A nanobody against a Desulfosarcina adhesin

The surface we are looking at was a largely hydrophobic patch on an adhesin from Desulfosarcina, formed by strand edges, a neighboring helix and loops bearing acidic side chains. The binder covering it was a nanobody. Nothing here was measured at the bench: every structure and every effect on binding was a model's prediction.

The target sequence, possibly a single domain of the protein: MLTVTGSAAQAVAEYFKTMEVKPVRIFLSQGCGGRQLAMALDEAKPSDAVVETGGFQFIMDRTLLDQAQSVQIDYADMGFRISSSLELAGGCRGCDTTGCCCS

The starting nanobody: QVQLVESGGGLVQAGGSLRLSCAASGSTISNYHLGWYRQAPGKQREVVATSFRTGPPLYADSVKGRFTISRDNDKNTVDLQMNNLKPEDTADYYCRAWRRDYYGELYDYWGQGTQVTVSS

Predicted structure:
């Protein structure tokens, strides 16, 4: 299931203070270290699971959510944290420096 | 206090790729949210991609899967890799750095912009 914390909902509200509110999609993105969960502004589709929190919609492809089993969106340390049971191989481990350790 | 200078814009054919770079000076960007925005002639400025200080980025729907934002705190830069460019991506592209302090005060800086033109 897809869960959004109170901290994440508040951060989203702050982000949308100066722009049009849109659903926030969680998707697999090709990053410099491999695939990772990322966010985009999008419209809900029939294939999506939709979670509404604090007046904001969070959407994720139902098949991807089933693979991930549980997905939690949190906000901490001036950033969003997306945690899941999905094991994403090929990421740049220990890449805490600026710039990606891939390519 | 923070100065942002964009580079890498130019003319490119549809389907092509371009990498924009934004160099920051005056302070490190490590404690800032970073973003790329664009403005086409006669239109309002819109968000393209946001790199929060930590965690995953956020993209506009129109560029999802085609554009990638990345930050380099050591080089003090934020880049935008743009693939599969379309004529509708034609715009001035702006770099932004912002944060709020403990008291909620907003510090907000913008670059001067770099032009991207995608020909059909």
């Amino acid at each position: 299931m897809l869960t959004v914390t109170g901290s994440a909902a508040q951060a989203v509200a702050e982000y949308f203070k100066t722009m049009e509110v849109k659903p926030v999609r969680i998707f697999l993105s090709q990053g410099c270290g491999g695939r990772q969960l990322a966010m985009a502004l999008d419209e809900a589709k029939p294939s999506d699971a939709v979670v509404e929190t604090g007046g904001f919609q969070f959407i994720m492809d139902r098949t991807l959510l089933d693979q991930a089993q549980s997905v939690q969106i949190d906000y901490a340390d001036m950033g969003f944290r997306i945690s899941s049971s999905l094991e994403l191989a090929g990421g740049c481990r220990g890449c805490d420096t600026t710039g990606c350790c891939c390519s | 206090q923070v100065q942002l200078v964009e580079s890498g814009g130019g003319l490119v054919q549809a389907g092509g790729s371009l990498r924009l770079s934004c160099a920051a000076s005056g302070s490190t960007i490590s404690n800032y949210h970073l973003g790329w925005y664009r403005q086409a002639p006669g239109k309002q400025r819109e968000v393209v991609a946001t790199s929060f200080r930590t965690g995953p980025p956020l993209y506009a729907d129109s560029v999802k899967g085609r554009f990638t934002i990345s930050r380099d705190n050591d080089k003090n830069t934020v880049d935008l890799q743009m693939n599969n460019l379309k004529p509708e991506d034609t715009a001035d592209y702006y770099c932004r750095a912002w944060r709020r302090d403990y008291y909620g005060e907003l510090y907000d800086y913008w670059g001067q912009g770099t032009q991207v033109t995608v020909s059909s």

Numbering ran sequentially along each chain, rather than by an antibody scheme. At the outset, the binder's CDR2 lay across the target's Y15, M39, L41 and the stretch from D77 to I82. CDR1 reached the target's M78, CDR3 its E14, and the framework its M19, F27 and D42. Each trial made one or more changes to the incumbent, the best design up to then, and was judged against it.

Trial 1. H33N+P56I+L58V was predicted to bind far more weakly. In the incumbent, H33 of CDR1 rested on the target's M78, while in CDR2, P56 met I82 and L58 lay against Y15, M39 and L41. The variant had no reliable pose. Shortening L58 may have left a gap, but we could not separate the changes.

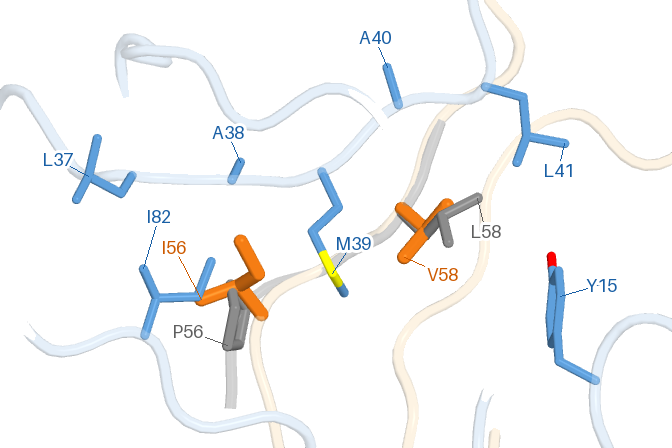
P56I and L58V overlaid on the earlier pose near Y15, M39 and I82, with old side chains gray, new ones orange and target residues blue. Throughout, dashed lines are the polar contacts of just the one model drawn; the discussion ignores those that don't recur across predictions.

Trial 2. T54K underperformed badly in silico. The binder's T54, in CDR2, had hydrogen-bonded to the target's backbone at D77, M78 and G79. A lysine near an aspartate might sound attractive, but the model could not place this variant with confidence. The long side chain probably could not replace threonine's short-range hydroxyl bonds.

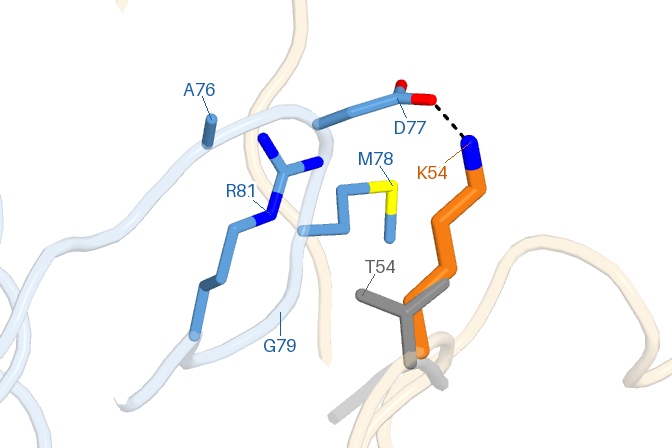
T54K with the target's D77, M78 and G79.

Trial 3. F52Y came out far behind in the prediction. This CDR2 phenylalanine had nestled against the target's Y15 and F80. Adding just a hydroxyl left no dependable pose, suggesting that this aromatic niche lacked either room or a partner for a polar group.

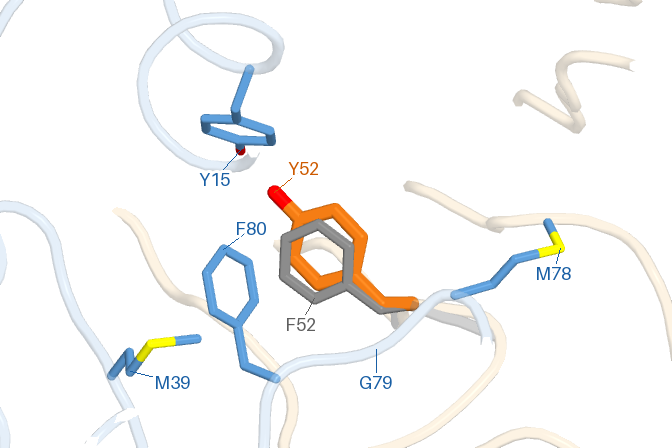
F52Y overlaid on the earlier pose, near the target's Y15 and F80.

Trial 4. P57T+L58G+Y59I was predicted to bind much more weakly. Along this part of CDR2, P57 had grazed the target's A38 and M39, L58 had supplied hydrophobic packing, and Y59 had paired its backbone with M39 and L41. No convincing complex emerged. Glycine would both remove the packing and loosen the chain, though any of the changes could have contributed.

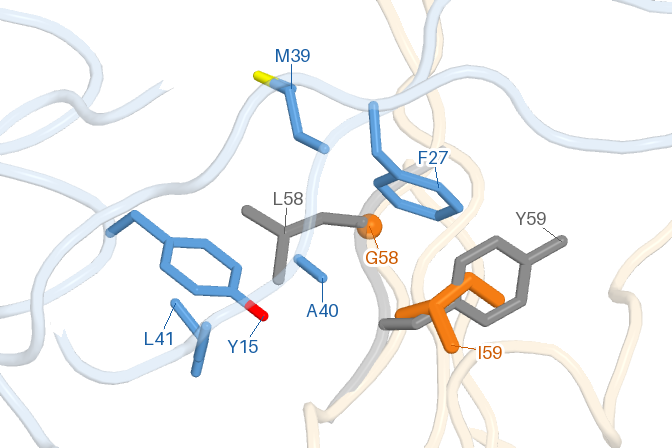
L58G and Y59I overlaid on the earlier pose, near the target's Y15, M39 and L41.

Trial 5. Y59K, too, underperformed by a wide margin in silico, with no trustworthy pose. The binder's Y59 had bonded to the target's M39 and L41 through its backbone, which lysine also has, so those contacts did not explain the result. Perhaps the ring helped seat this segment.

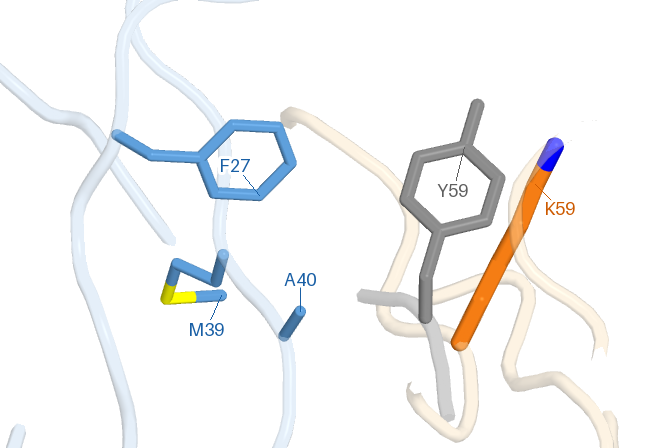
Y59K with the target's F27, M39 and A40.

Trial 6. N31P+T54S+L58Y came out behind in the prediction. N31, in CDR1, had only brushed the target's M78. Serine retained the hydroxyl at binder position 54 but lacked the methyl, and tyrosine put a larger ring where L58 had fitted. With the pose uncertain, we could not say which mattered.

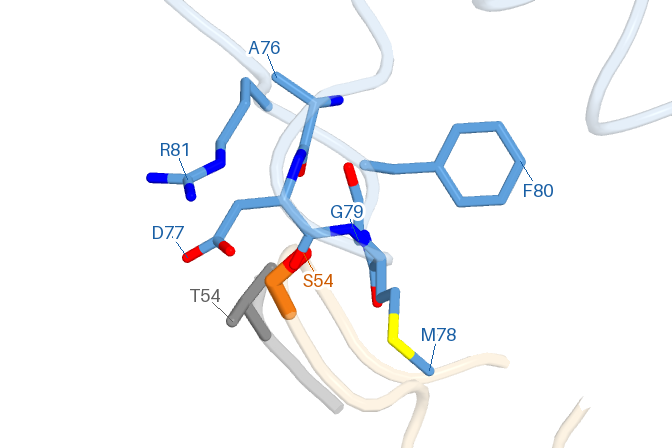
T54S overlaid on the earlier pose, near the target's D77, M78 and G79.

Trial 7. With T54G+P56G+R100P, the nanobody was predicted to bind far more weakly. The glycines removed CDR2 side chains that had met the target's D77 and I82, and proline removed the CDR3 charge that had paired with E14. The model settled on no clear pose, plausibly reflecting both lost contacts and a floppier CDR2.

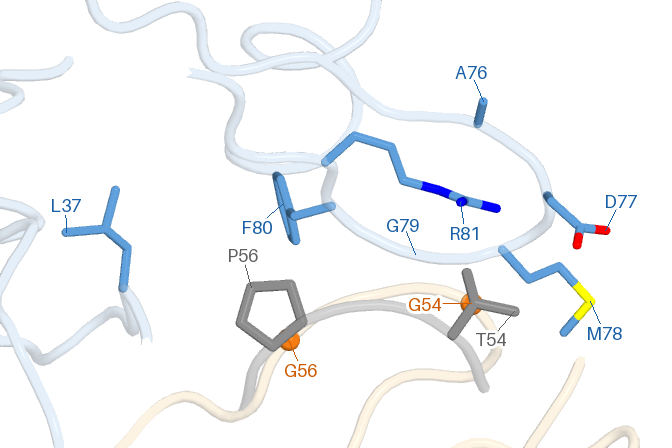
T54G and P56G overlaid on the earlier pose, near the target's D77, G79 and F80.

Trial 8. H33N+T54S+R100K underperformed heavily in silico. The original binder residues had engaged the target's M78, D77 and E14, respectively. Each replacement was fairly conservative, preserving polarity or charge, yet together they gave no credible pose. No single culprit could be identified.

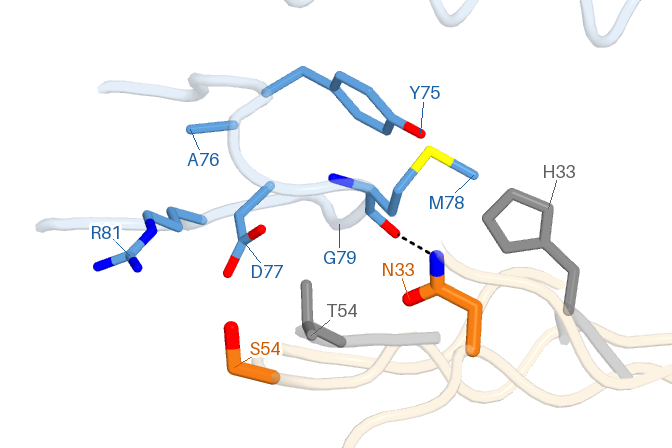
T54S and H33N with the target's D77, M78 and G79.

Trial 9. G55N fell far behind in the prediction and could not be confidently positioned. The binder's G55 had scarcely reached the target's F80, so lost contact explained little. Glycine may have allowed a CDR2 bend, or a close approach, that a side chain would hinder.

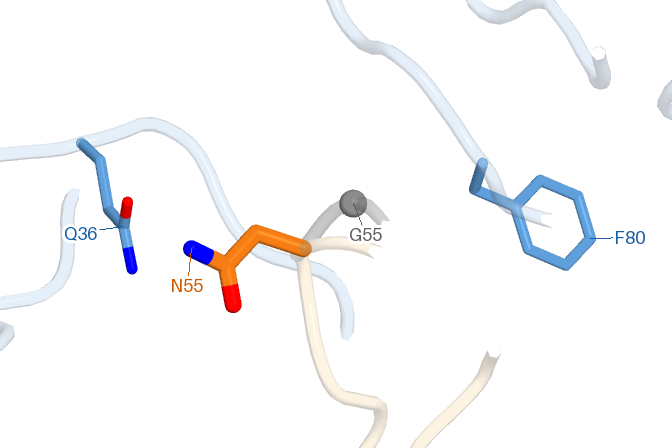
G55N with the target's Q36 and F80.

Trial 10. P57V was predicted to bind much more weakly. The binder's P57 had made only glancing contact with the target's A38 and M39, yet valine, similarly small and nonpolar, yielded no reliable pose. That pointed toward proline's ring restraining the CDR2 backbone.

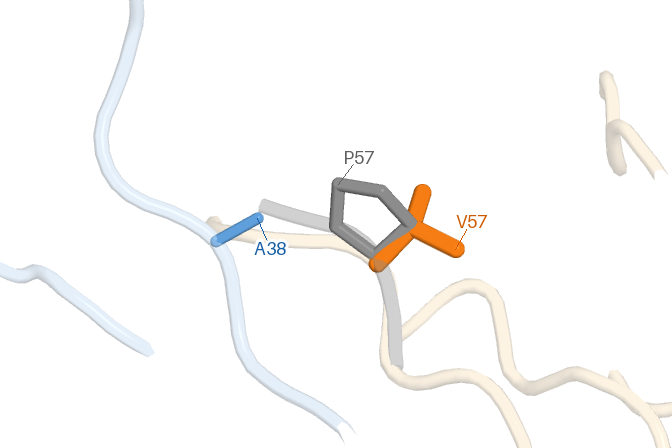
P57V beside the target's A38.

Trial 11. T50N+P56T+R100K outperformed the incumbent in silico and replaced it. N50, in CDR2, preserved threonine's hydrogen bond and packing with the target's Y15, and K100 preserved the salt bridge to E14. T56 extended its packing from the target's I82 to A38 and M39, and hydrogen-bonded to the F80 backbone through both side chain and main chain. Proline has no amide hydrogen to donate, so this offered a plausible explanation, although the trial did not isolate it.

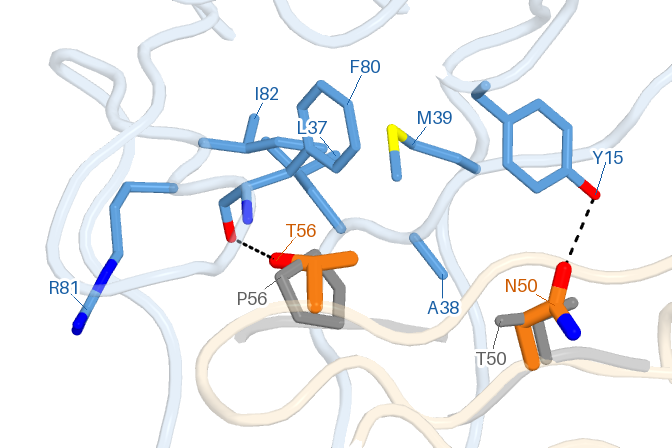
P56T and T50N with the target's Y15, A38, M39, F80 and I82.

Trial 12. T56W came out far behind in the prediction. The binder's T56 had fitted among the target's A38, M39 and I82 while bonding to F80. With tryptophan there was no dependable pose, most likely because the indole was too large for that space.

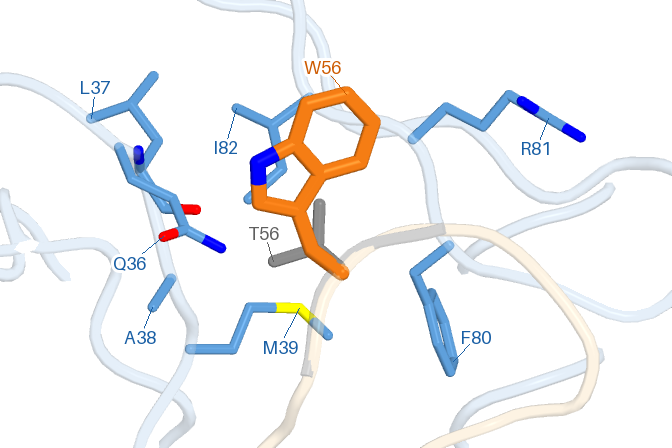
T56W with the target's A38, M39, F80 and I82.

Trial 13. R53A was predicted to bind more tightly, and it was carried forward. In CDR2, R53 had formed a salt bridge with the target's D77. Alanine gave that up but retained the backbone hydrogen bond and packing with M78. The contacts alone did not explain the gain; perhaps the salt bridge never repaid the cost of ordering and desolvating an arginine.

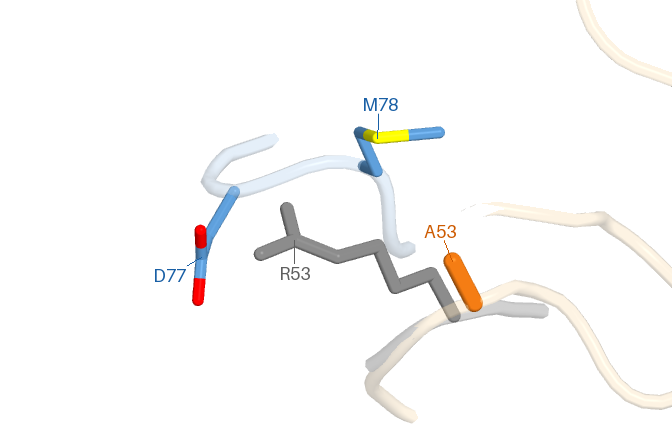
R53A with the target's D77 and M78.

Trial 14. T56V came out far ahead in the prediction and became the incumbent. In the preceding design, the binder's T56 had packed only against the target's A38. Valine surrendered the hydroxyl's bond to F80, kept the main-chain bond, and packed against A38, M39, F80 and I82. The binder's P57 also settled onto A38. These side chains have nearly the same shape, so the pocket apparently preferred a methyl to a hydroxyl.

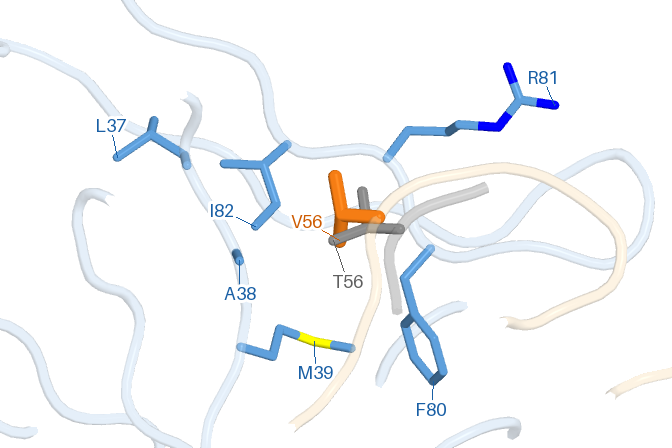
T56V with the target's A38, M39, F80 and I82.

Trial 15. Y59V underperformed in silico. By now the binder's Y59 also leaned on the target's F27. Valine maintained that contact and the backbone bonds to M39 and L41, and even added A40. The contacts gave no obvious reason for the decline, though a small side chain may have covered F27 less well than a ring.

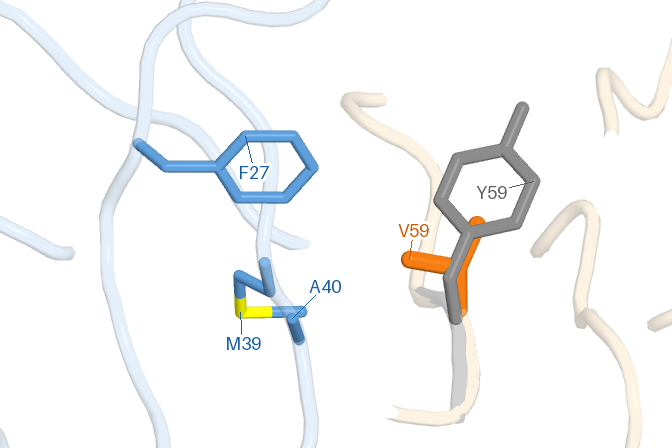
Y59V with the target's F27, M39 and A40.

Trial 16. V56L was predicted to bind far more weakly. The binder's leucine retained the backbone bond to the target's F80 and the contact with I82, but exchanged packing on A38, M39 and F80 for L37. Being hydrophobic was evidently insufficient: the longer side chain seemed to reach beyond the niche valine had filled.

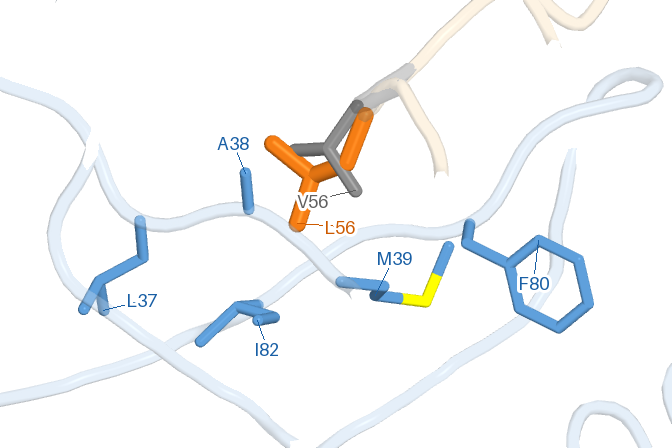
V56L with the target's L37, A38, M39, F80 and I82.

Trial 17. N31D+V56R+L58Q came out a long way behind in the prediction, without a convincing pose. The binder's N31 had been peripheral, but V56 and L58 had both packed on the target's M39 and nearby hydrophobic residues. Putting charged and polar groups there was the likely problem, though the changes were not tested separately.

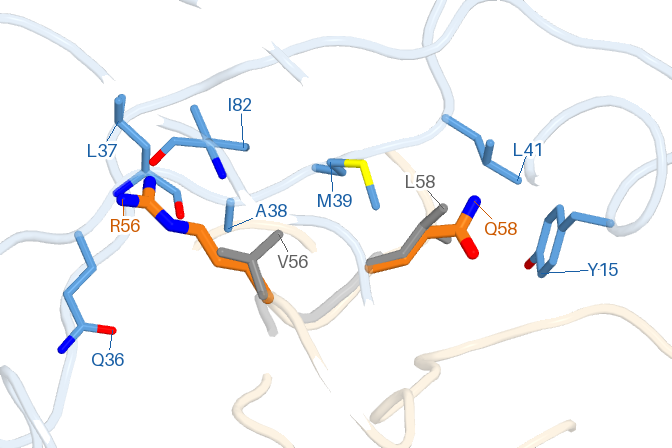
V56R and L58Q overlaid on the earlier pose, near the target's Y15, M39 and I82.

Trial 18. P57T underperformed markedly in silico. Threonine kept the backbone bond to the target's M39 but lost proline's packing on A38, and the effects spread. The binder's T54 shifted toward G79 and F80, losing its bond to D77, while H33 lost its packing on M78 and A53 its backbone bond there. Proline had apparently helped hold the whole loop in position.

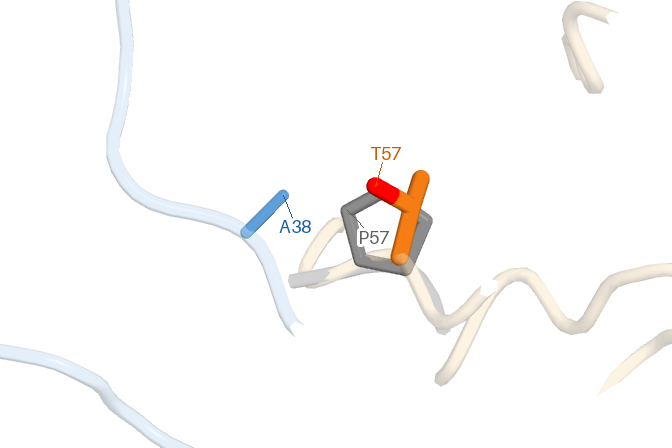
P57T beside the target's A38.

Trial 19. P57G was predicted to bind much more weakly. Again the bond to the target's M39 survived and the packing on A38 vanished. The binder's T54 moved toward F80, giving up its hydrogen bonds to D77 and G79. Valine, threonine and glycine had each fallen well short here, consistent with a need for proline's rigidity.

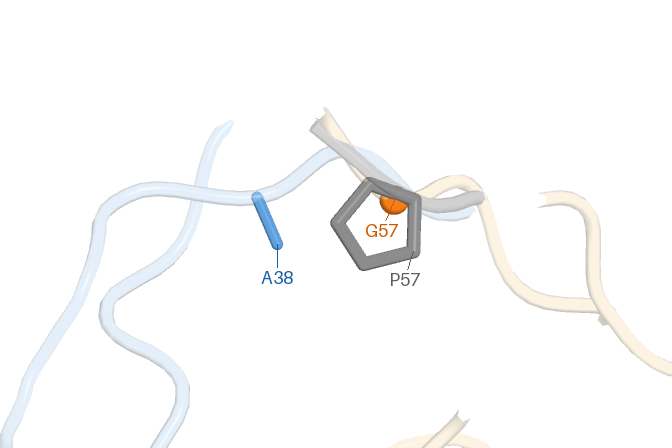
P57G beside the target's A38.

The best design overall was therefore the one from trial 14, carrying T50N+R53A+P56V+R100K. It had a confidently modelled interface and was predicted to bind far more tightly than the starting nanobody.

Its sequence: QVQLVESGGGLVQAGGSLRLSCAASGSTISNYHLGWYRQAPGKQREVVANSFATGVPLYADSVKGRFTISRDNDKNTVDLQMNNLKPEDTADYYCRAWRKDYYGELYDYWGQGTQVTVSS

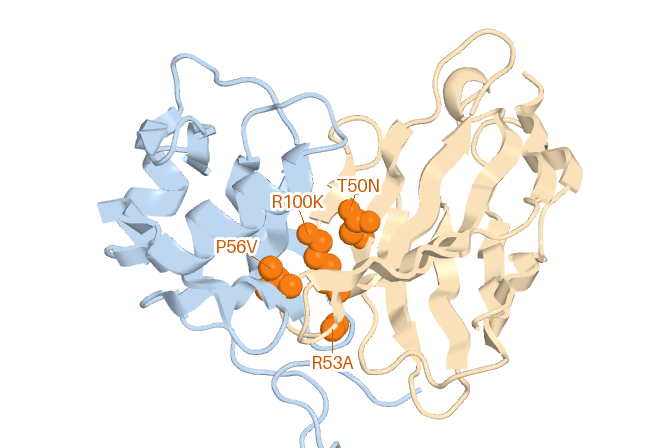
The whole final complex, with the target pale blue, the binder pale orange and side chains that differ from the start as orange spheres.

So what did this target want? The predictions favored a CDR2 whose backbone paired with the target's M39, L41, M78 and F80, supported by closely fitting side chains. At binder position 56 they favored compact, nonpolar valine, lodged among the target's A38, M39, F80 and I82. They favored keeping the binder's F52 against Y15 and F80, T54 for hydrogen bonds to the D77–G79 loop, Y59 over F27, and G55 and P57, probably for loop shape. Alanine was preferred to arginine at position 53, even at the cost of a salt bridge.

Other preferences were less certain, because those positions changed only in combination. The best model kept the binder's L58 on the hydrophobic patch and H33 on the target's M78, with a polar residue at position 50 for Y15 and a positive charge at position 100 for E14.

The predictions argued against larger side chains at binder position 56, a hydroxyl on the ring at 52, lysine at 54, lysine or valine at 59, and replacing G55 or P57, however modest their own contacts looked.